Designing an antibody Fv against a bacterial dUTPase

Target dUTPase, whose residues carry no prefix: MDDKDFLKDMFALQADLNRRIGVDTTALPMERKTEWVLNYCRAMQQEIAELTDSVPWKWWAKYQTFNMQNARVEVIDLFHFLISLAQTLDMSAEDVHALYCAKHKVNHQRQDSGYTQKDETDNKELGVQKEN

Starting Fv, with heavy (H:) and light (L:) chains each numbered sequentially: VH: QVQLQQSDAELVKPGASVKISCKASGYTFIYDRMHWAKQKPEQGLEWIGYIDPLSDTTKYNEKFKGKATLTADKSSSTAYMQLNSLTSEDSAVYFCKRGDYSHWGQGTTLTVSS VL: DIQMTQSPASLSVSVGETVTITCRASENVLYLVAWYQQKQGKSPQLLVYAASILKDGVPSRFSGSGSGTQYSLKINSLQSEDFGSYYCQHFFAGPQTFGGGTRLEIK

Predicted complex (target, then binder):
């Protein structure tokens, strides 16, 4: 029985879809990378706006609903664009996982040294003061 | 269990061509690029290139363009490297490697000798 | 091409000593560095990936560290089975070059 790797499967599916649309995100030449980085950033900005509109975010309005189905769909659309963006930057699923793990370990070490405690003490102010 | 089984050692004459195989098992073949590396006796490793079995997209170290040709067969989960116009400088052990860092094949020794 | 300058080229040490092998990349490789051990006549075996993540099953006496252009592999309390050759490799961009290797020998 094949071992499931959800991230690798999503990367493969996304690359196949993108090629059918006419954009091979896994083989973009350098002169086209800026164009597609910007296209995917703009697409994700639109999806974030649509996700925001799926929840009752207008504090001045009384008649709003939380549309859970729409919100979940917008999260998935963000995954499609984010994976495409990673591919445009020459990242495989393996590269994404490796970098995520490396940065996670660095963040964990900062917490052990008291870095996060100082930032969490400040959390009751108007914003989180942690610089990543 | 992931395994990369390479073809047997080759002894060939200068000017010939050879095709080295790397049969993958224990994982989904199209999920990972297949890389190839060269190691001359008692020396370091050189990266040759990769093939993406999903799309057949290849990338080569410039040093090996024209020397090496990478292909893959999805139906048999096997990657291939063809080496052309062999000289004594091509005598080495050649490895396939799954993905950027994962698993290595056992190596295929190529000896080019008159 | 990004070059990986590995040092030392060889090292003679005793069992129980602590060893550090370094690799300097000519450009920032953003943690995308792997370390391999190779016994004579065998294929390389992964020890560490993503600069600091130990492969499952590798003894905890091995550790990796570094960022940017500077990366290290450390072996605490060297064991007799640790002798052999060690290589770094980046997998960031372009040709995924290897360091020149470090041969670790019994003193």
């Amino acid at each position: 029985m094949d071992d499931k790797d959800f991230l690798k499967d999503m990367f493969a599916l996304q690359a196949d879809l993108n090629r059918r649309i006419g954009v091979d995100t896994t083989a973009l030449p350098m002169e086209r990378k800026t164009e597609w980085v910007l296209n995917y950033c703009r697409a994700m900005q639109q999806e974030i706006a649509e996700l925001t509109d799926s929840v009752p975010w207008k504090w001045w309005a009384k008649y709003q609903t939380f549309n859970m189905q729409n919100a979940r769909v917008e999260v998935i659309d963000l995954f499609h664009f984010l994976i495409s963006l990673a591919q445009t930057l020459d990242m495989s699923a393996e590269d994404v996982h490796a970098l995520y793990c490396a940065k996670h370990k660095v963040n964990h070490q900062r917490q052990d040294s008291g870095y996060t405690q100082k930032d969490e003490t400040d959390n009751k102010e108007l914003g989180v003061q942690k610089e990543n | 269990q992931v395994q990369l089984q390479q073809s047997d050692a080759e002894l060939v004459k200068p000017g010939a061509s050879v095709k080295i195989s790397c049969k993958a098992s224990g994982y989904t073949f199209i999920y990972d690029r297949m890389h190839w590396a060269k190691q001359k006796p008692e020396q370091g490793l050189e990266w040759i290139g990769y093939i993406d079995p999903l799309s057949d997209t290849t990338k080569y170290n410039e040093k090996f363009k024209g020397k090496a040709t990478l292909t893959a067969d999805k139906s048999s989960s096997t990657a291939y490297m063809q080496l052309n116009s062999l000289t004594s400088e091509d005598s080495a052990v050649y490895f396939c490697k799954r993905g950027d860092y994962s698993h290595w094949g056992q190596g295929t020794t190529l000896t080019v000798s008159s | 091409d990004i070059q990986m300058t590995q040092s030392p080229a060889s090292l003679s040490v005793s069992v129980g000593e602590t060893v550090t092998i370094t690799c300097r990349a000519s450009e920032n490789v953003l943690y995308l560095v792997a370390w391999y051990q190779q016994k004579q006549g065998k294929s390389p075996q992964l020890l560490v990936y993503a600069a600091s993540i130990l492969k499952d099953g590798v003894p905890s006496r091995f550790s990796g560290s570094g960022s940017g252009t500077q990366y290290s592999l450390k072996i605490n309390s060297l064991q007799s089975e640790d002798f052999g050759s060690y290589y770094c490799q980046h997998f960031f961009a372009g040709p995924q070059t290897f360091g020149g290797g470090t041969r670790l020998e019994i003193k």

None of these binders has been made or tested; all structures and binding effects are predictions.

Do H:R98N and L:I53V strengthen predicted binding? H:R98 sits near the like-charged K8, and L:I53 rests against C101.

Result: No, predicted binding gets weaker. H:N98 has no steady contact, L:V53 only grazes C101, and the pose shifts, taking L:F91 off A98. The shorter valine may cover C101 too poorly.

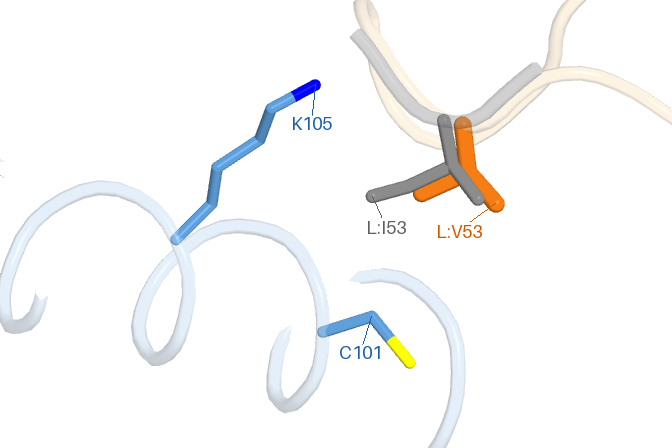
L:I53V beside C101 and K105, with the old side chain gray, the new one orange and target residues blue. Each close-up shows one of several predicted models, with close polar atoms joined by dashes; the discussion ignores those that don't recur across predictions.

Do L:S52K and L:F91L make this a weaker binder in the model? L:S52 touches K105 and hydrogen-bonds to it through the backbone; L:F91 lies against A98.

Result: Yes, a far weaker predicted binder, with no reliable pose. A lysine beside K105 may be repelled, though either mutation could be responsible.

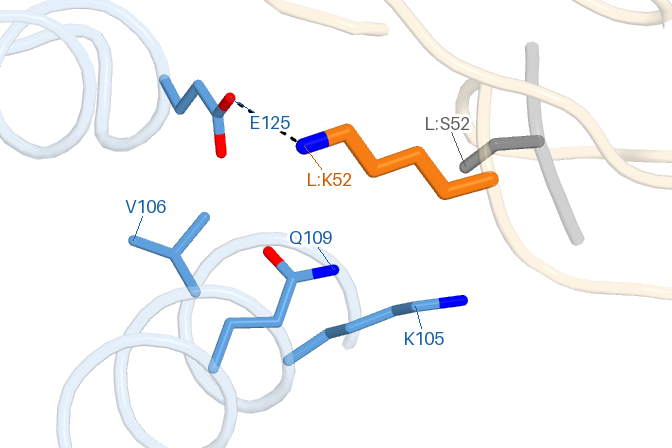
L:S52K with K105, V106 and Q109.

Tell me whether H:T28I, H:T57A and L:L30E affect predicted binding. H:T28 has no steady contact, H:T57 brushes D24 and A27, and L:L30 grazes L99.

Result: They seem to: predicted binding improves, and this design becomes the current lead. H:A57 brushes T26 and A27, L:E30 still grazes L99, and H:I28 stays clear. Such faint contacts do not explain the gain.

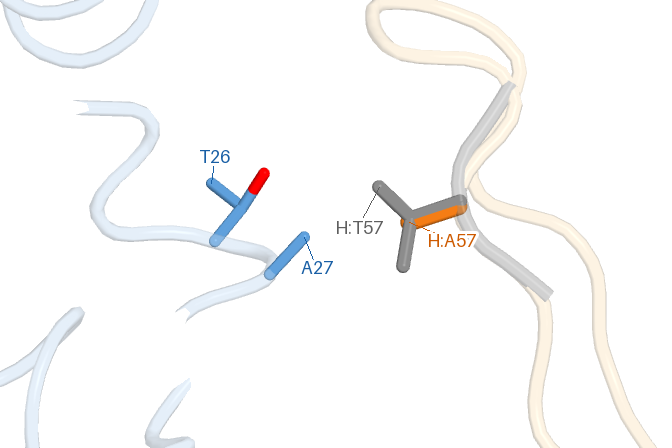
H:T57A near T26 and A27, with the old binder laid onto the new pose.

Would a design with H:D32Q, H:S55E and L:E30W be expected to bind less well than the current lead? H:D32 forms a salt bridge with K8 near the like-charged E94. H:S55 touches R19 and hydrogen-bonds to T26, while L:E30 skims L99.

Result: Yes, far less well in the model, which cannot place it confidently. Glutamine cannot keep the salt bridge, and the two larger replacements may not fit.

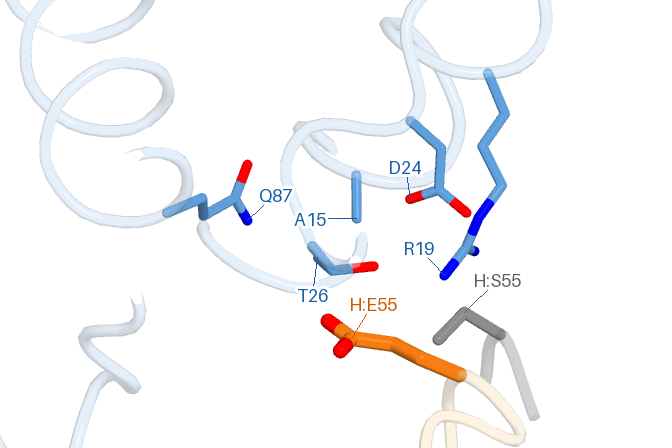
H:S55E with R19, D24 and T26.

Do H:D100R and L:L32P strengthen predicted binding? H:D100 touches E94 and hydrogen-bonds to it through the backbone, with its charge close to both E94 and D95. L:L32 lies against A98 and L99.

Result: No, predicted binding gets much weaker, with no dependable pose. Arginine suits the acidic patch in charge but may be too long, and proline may distort CDR-L1.

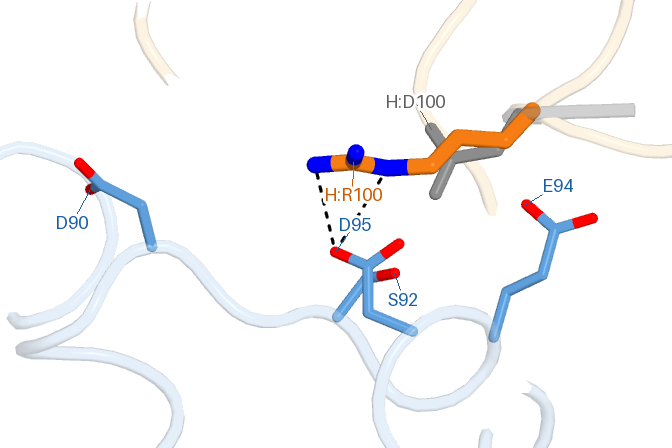
H:D100R with S92, E94 and D95.

Might H:S55G and H:Y101D make the modelled binder weaker? H:S55 contacts R19 and T26, and H:Y101 leans on E94.

Result: Yes, a weaker predicted binder. H:G55 loses the T26 hydrogen bond and hardly reaches R19. H:D101 makes a backbone hydrogen bond to E94 but puts acid beside acid. These costs probably outweigh a new hydrogen bond from H:R33 to the D90 backbone.

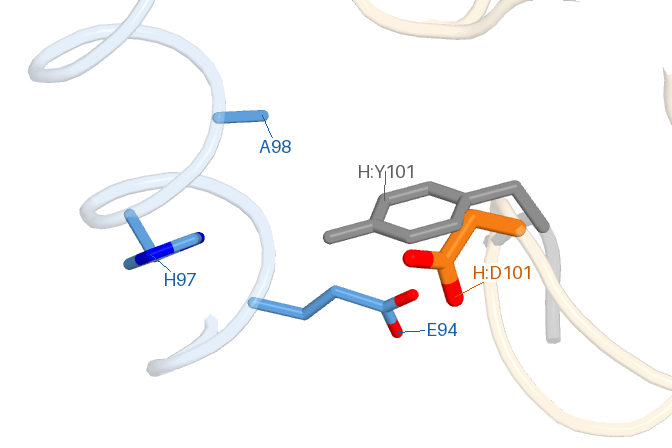
H:Y101D with E94, H97 and A98.

Tell me whether H:Y101N and L:Y31I affect predicted binding. H:Y101 rests on E94, and L:Y31 covers A102 and V106.

Result: They seem to: predicted binding weakens sharply, and the pose is uncertain. Both replacements are smaller than tyrosine and may leave the target's helical surface poorly covered.

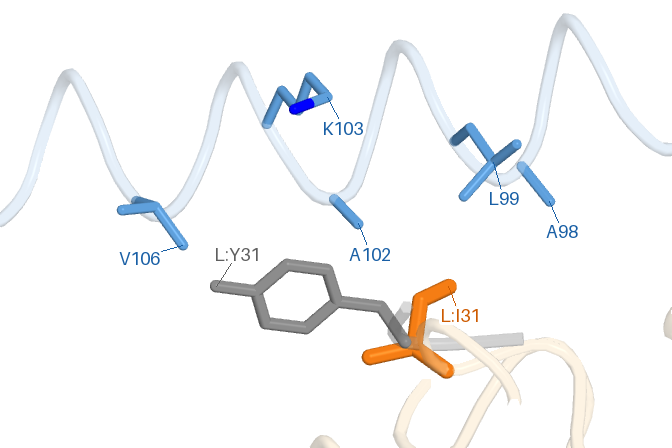
L:Y31I with L99, A102 and V106.

Would a design with H:D100S and L:Q96L be expected to bind less well than the current lead? H:D100 sits against E94 and near D95; L:Q96 has no steady contact.

Result: No, about as well in the model, so neither mutation is kept. H:S100 retains the backbone bond to E94 without the charge conflict, and L:L96 stays clear. H:R33, H:A57 and H:Y101 gain contacts with D90, A27 and A98 respectively, while L:F91 leaves A98. Gains and losses may cancel.

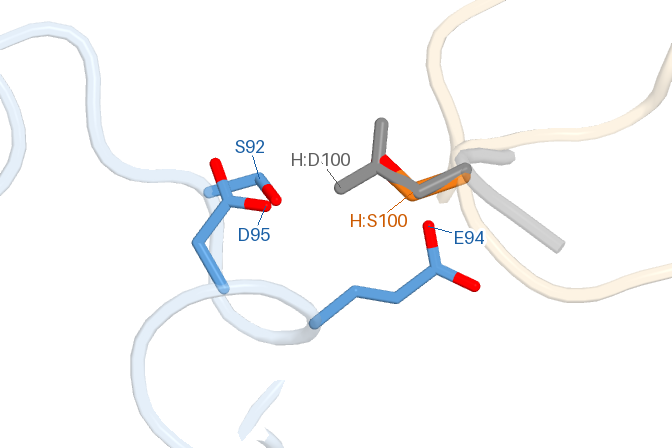
H:D100S with S92, E94 and D95.

Do H:D52Y and L:I53F strengthen predicted binding? H:D52 just reaches T26, and L:I53 touches C101.

Result: Yes, they strengthen predicted binding, giving a new current lead. H:Y52 settles against T26, and L:F53 spans C101 and K105, although L:S52 loses its backbone bond and packing there. H:L54 gains A15 and D16, and H:R33 bonds to the D90 backbone. The two rings probably fill space that the smaller residues leave open.

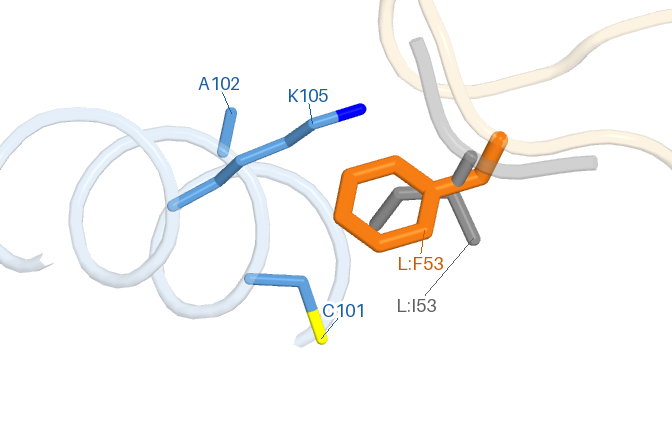
L:I53F with C101, A102 and K105.

Do H:A57V and H:D100S make this a weaker binder in the model? H:A57 now rests on T26, and H:D100 has its backbone bond to E94.

Result: Yes, a weaker predicted binder. H:S100 adds a second hydrogen bond to E94, but H:V57 lies against A27 instead of T26, H:L54 loses A15, and H:R33 loses D90. Valine's branch may nudge CDR-H2 out of place.

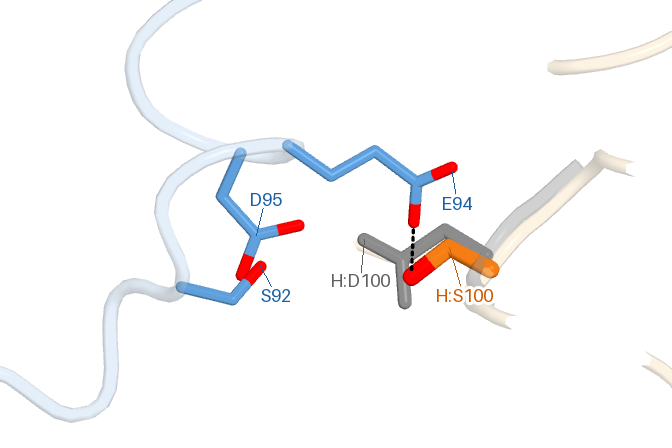
H:D100S beside S92, E94 and D95.

Tell me whether H:Y31D, H:Y101R and L:F91S affect predicted binding. H:Y31 lies along K4, D5, K8 and D9, hydrogen-bonding to D9. H:Y101 touches E94, and L:F91 touches A98.

Result: They don't appear to in the model, and the current lead stays. H:D31 keeps K8 but faces the like-charged D9, L:S91 only skims D95, and L:L32 leaves A98. H:R101 lies against E94 and H97, hydrogen-bonding to the E94 backbone and to H97, while H:V2 and H:G26 reach D2. These gains may offset the losses.

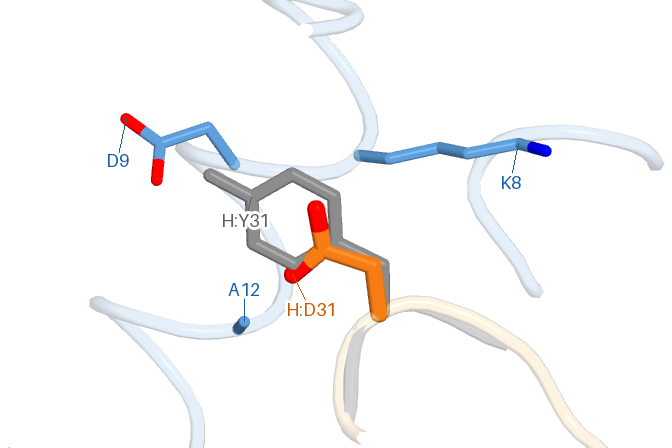
H:Y31D with K8, D9 and A12, the old binder laid onto the new pose.

Would a design with H:D32T, H:G99L and L:L32W be expected to bind less well than the current lead? H:D32 pairs with K8, H:G99 grazes E94, and L:L32 meets A98 and L99.

Result: Yes, far less well in the model, with no trustworthy pose. Threonine gives up the salt bridge, and the two bulkier residues may crowd the helix.

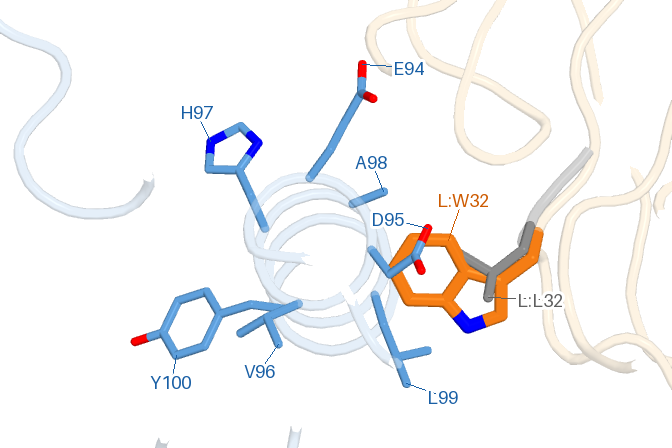
L:L32W near D95, A98 and L99, with the variant laid onto the earlier design's pose.

Do H:R33L, H:A57I and H:G99V strengthen predicted binding? H:R33 forms a salt bridge with D95, touches S92 and bonds to the D90 backbone. H:A57 rests on T26, and H:G99 skims E94.

Result: No, predicted binding gets much weaker, and no convincing pose emerges. Leucine cannot make arginine's polar bonds, and both branched replacements may lack room.

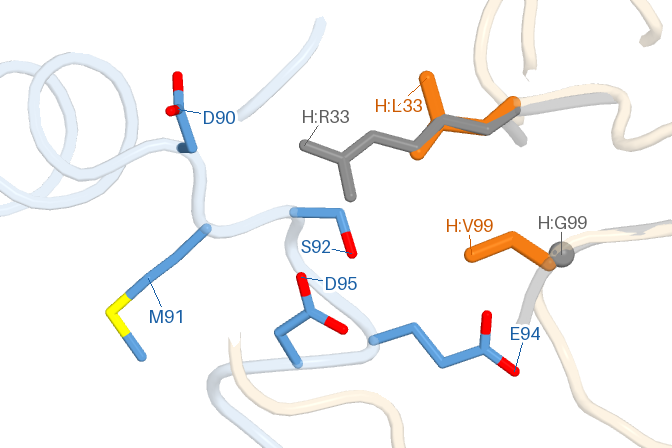
H:R33L and H:G99V near D90, S92, E94 and D95, with the variant laid onto the earlier design's pose.

Might H:Y101P and L:S52G make the modelled binder weaker? H:Y101 leans on E94, and L:S52 hydrogen-bonds to K105.

Result: Yes, a far weaker predicted binder that cannot be placed reliably. Proline may bend CDR-H3, and glycine has no hydroxyl to offer K105.

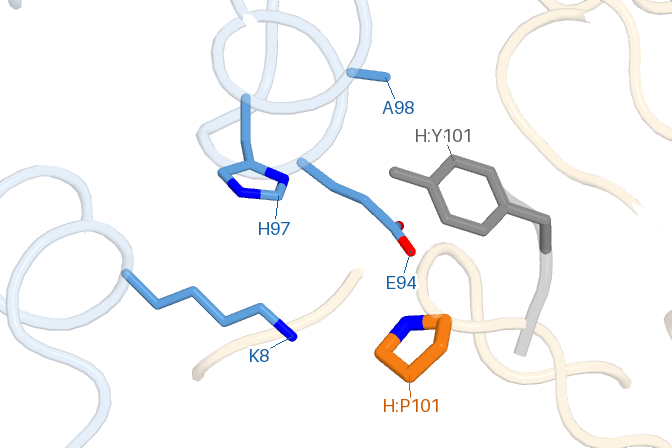
H:Y101P near E94, H97 and A98, with the variant laid onto the earlier design's pose.

Tell me whether H:G99L and L:E30P affect predicted binding. H:G99 only brushes E94, as L:E30 does L99.

Result: They seem to: predicted binding weakens greatly, leaving the pose uncertain. With so little contact to lose, crowding or altered loop shape is the likelier cause.

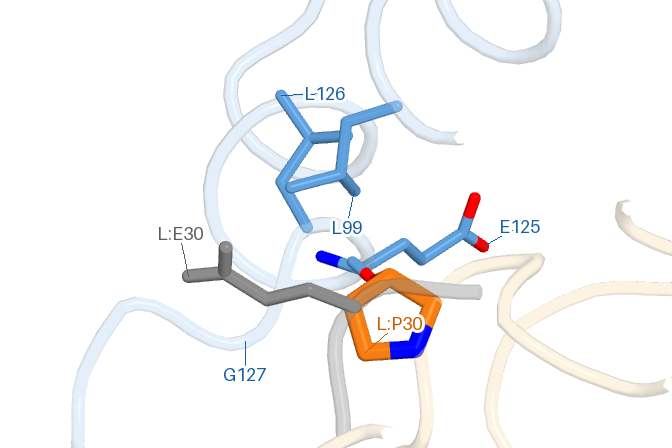
L:E30P with L99, E125 and L126.

Would a design with H:D100S and L:K55G be expected to bind less well than the current lead? H:D100 bonds through the backbone to E94, its charge near E94 and D95. L:K55 has no steady contact.

Result: No, it is predicted to bind better and becomes the current lead. H:S100 keeps the backbone bond and hydrogen-bonds to D95, H:D32 no longer sits close to E94, and L:G55 stays clear. Less repulsion may help, but H:D100S also appears in an equivalent design and a weaker one, so it cannot take sole credit.

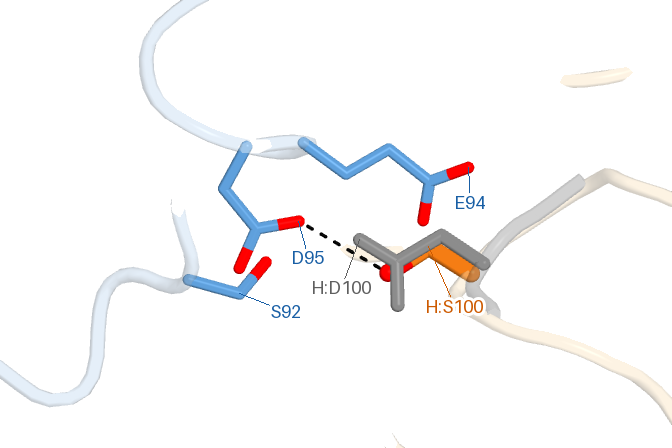
H:D100S alongside S92, E94 and D95.

Do H:D32E and H:L54R strengthen predicted binding? H:D32 forms its salt bridge with K8, and H:L54 covers A12, A15 and D16.

Result: No, predicted binding gets much weaker, so neither is kept. H:E32 preserves the salt bridge, and H:R54 forms one with D16 but leaves both alanines. The new charge pair may be a poor trade for nonpolar packing, or the longer glutamate may fit less well.

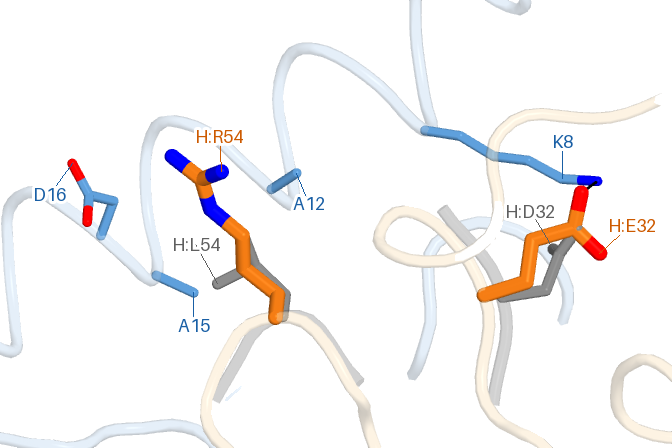
H:L54R and H:D32E with K8, A12, A15 and D16.

The best design carries H:T28I, H:D52Y, H:T57A, H:D100S, L:L30E, L:I53F and L:K55G. It is predicted to bind far better than the starting Fv, with moderate confidence in its interface.

Final sequence: VH: QVQLQQSDAELVKPGASVKISCKASGYIFIYDRMHWAKQKPEQGLEWIGYIYPLSDATKYNEKFKGKATLTADKSSSTAYMQLNSLTSEDSAVYFCKRGSYSHWGQGTTLTVSS VL: DIQMTQSPASLSVSVGETVTITCRASENVEYLVAWYQQKQGKSPQLLVYAASFLGDGVPSRFSGSGSGTQYSLKINSLQSEDFGSYYCQHFFAGPQTFGGGTRLEIK

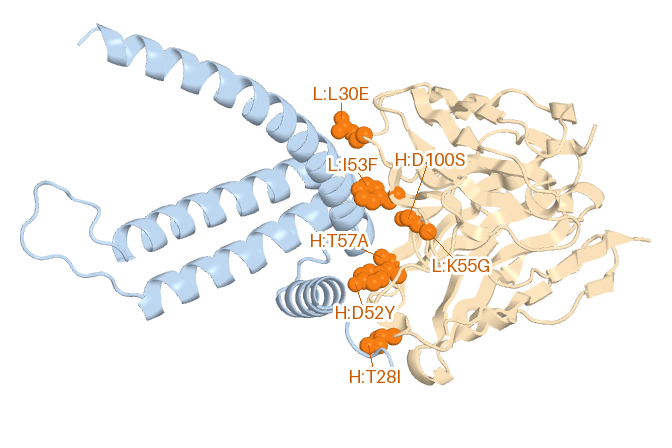
The whole final complex, with the target pale blue, the binder pale orange and side chains that differ from the start as orange spheres.

Mutations always come in groups here, so the preferences at single positions are inferences. On the heavy chain, the predictions favor aspartate at H:32 for K8 and arginine at H:33 for D90 and D95. They favor leucine at H:54 over A12 and A15, with tyrosine at H:52, serine at H:55 and a small alanine at H:57 around T26. Serine at H:100 suits E94 and D95 in some combinations. H:101 seems to need a large side chain such as tyrosine or arginine.

On the light chain, the predictions favor nonpolar cover for the helix from A98 to V106: tyrosine at L:31, leucine at L:32 and phenylalanine at L:53, with serine at L:52 for K105. H:Y31 and L:F91 also make contacts but can be replaced in a design that gains others. The predictions argue against any side chain at H:99, branching at H:57, prolines in the contact loops, and new like-charge pairs beside K105 or E94.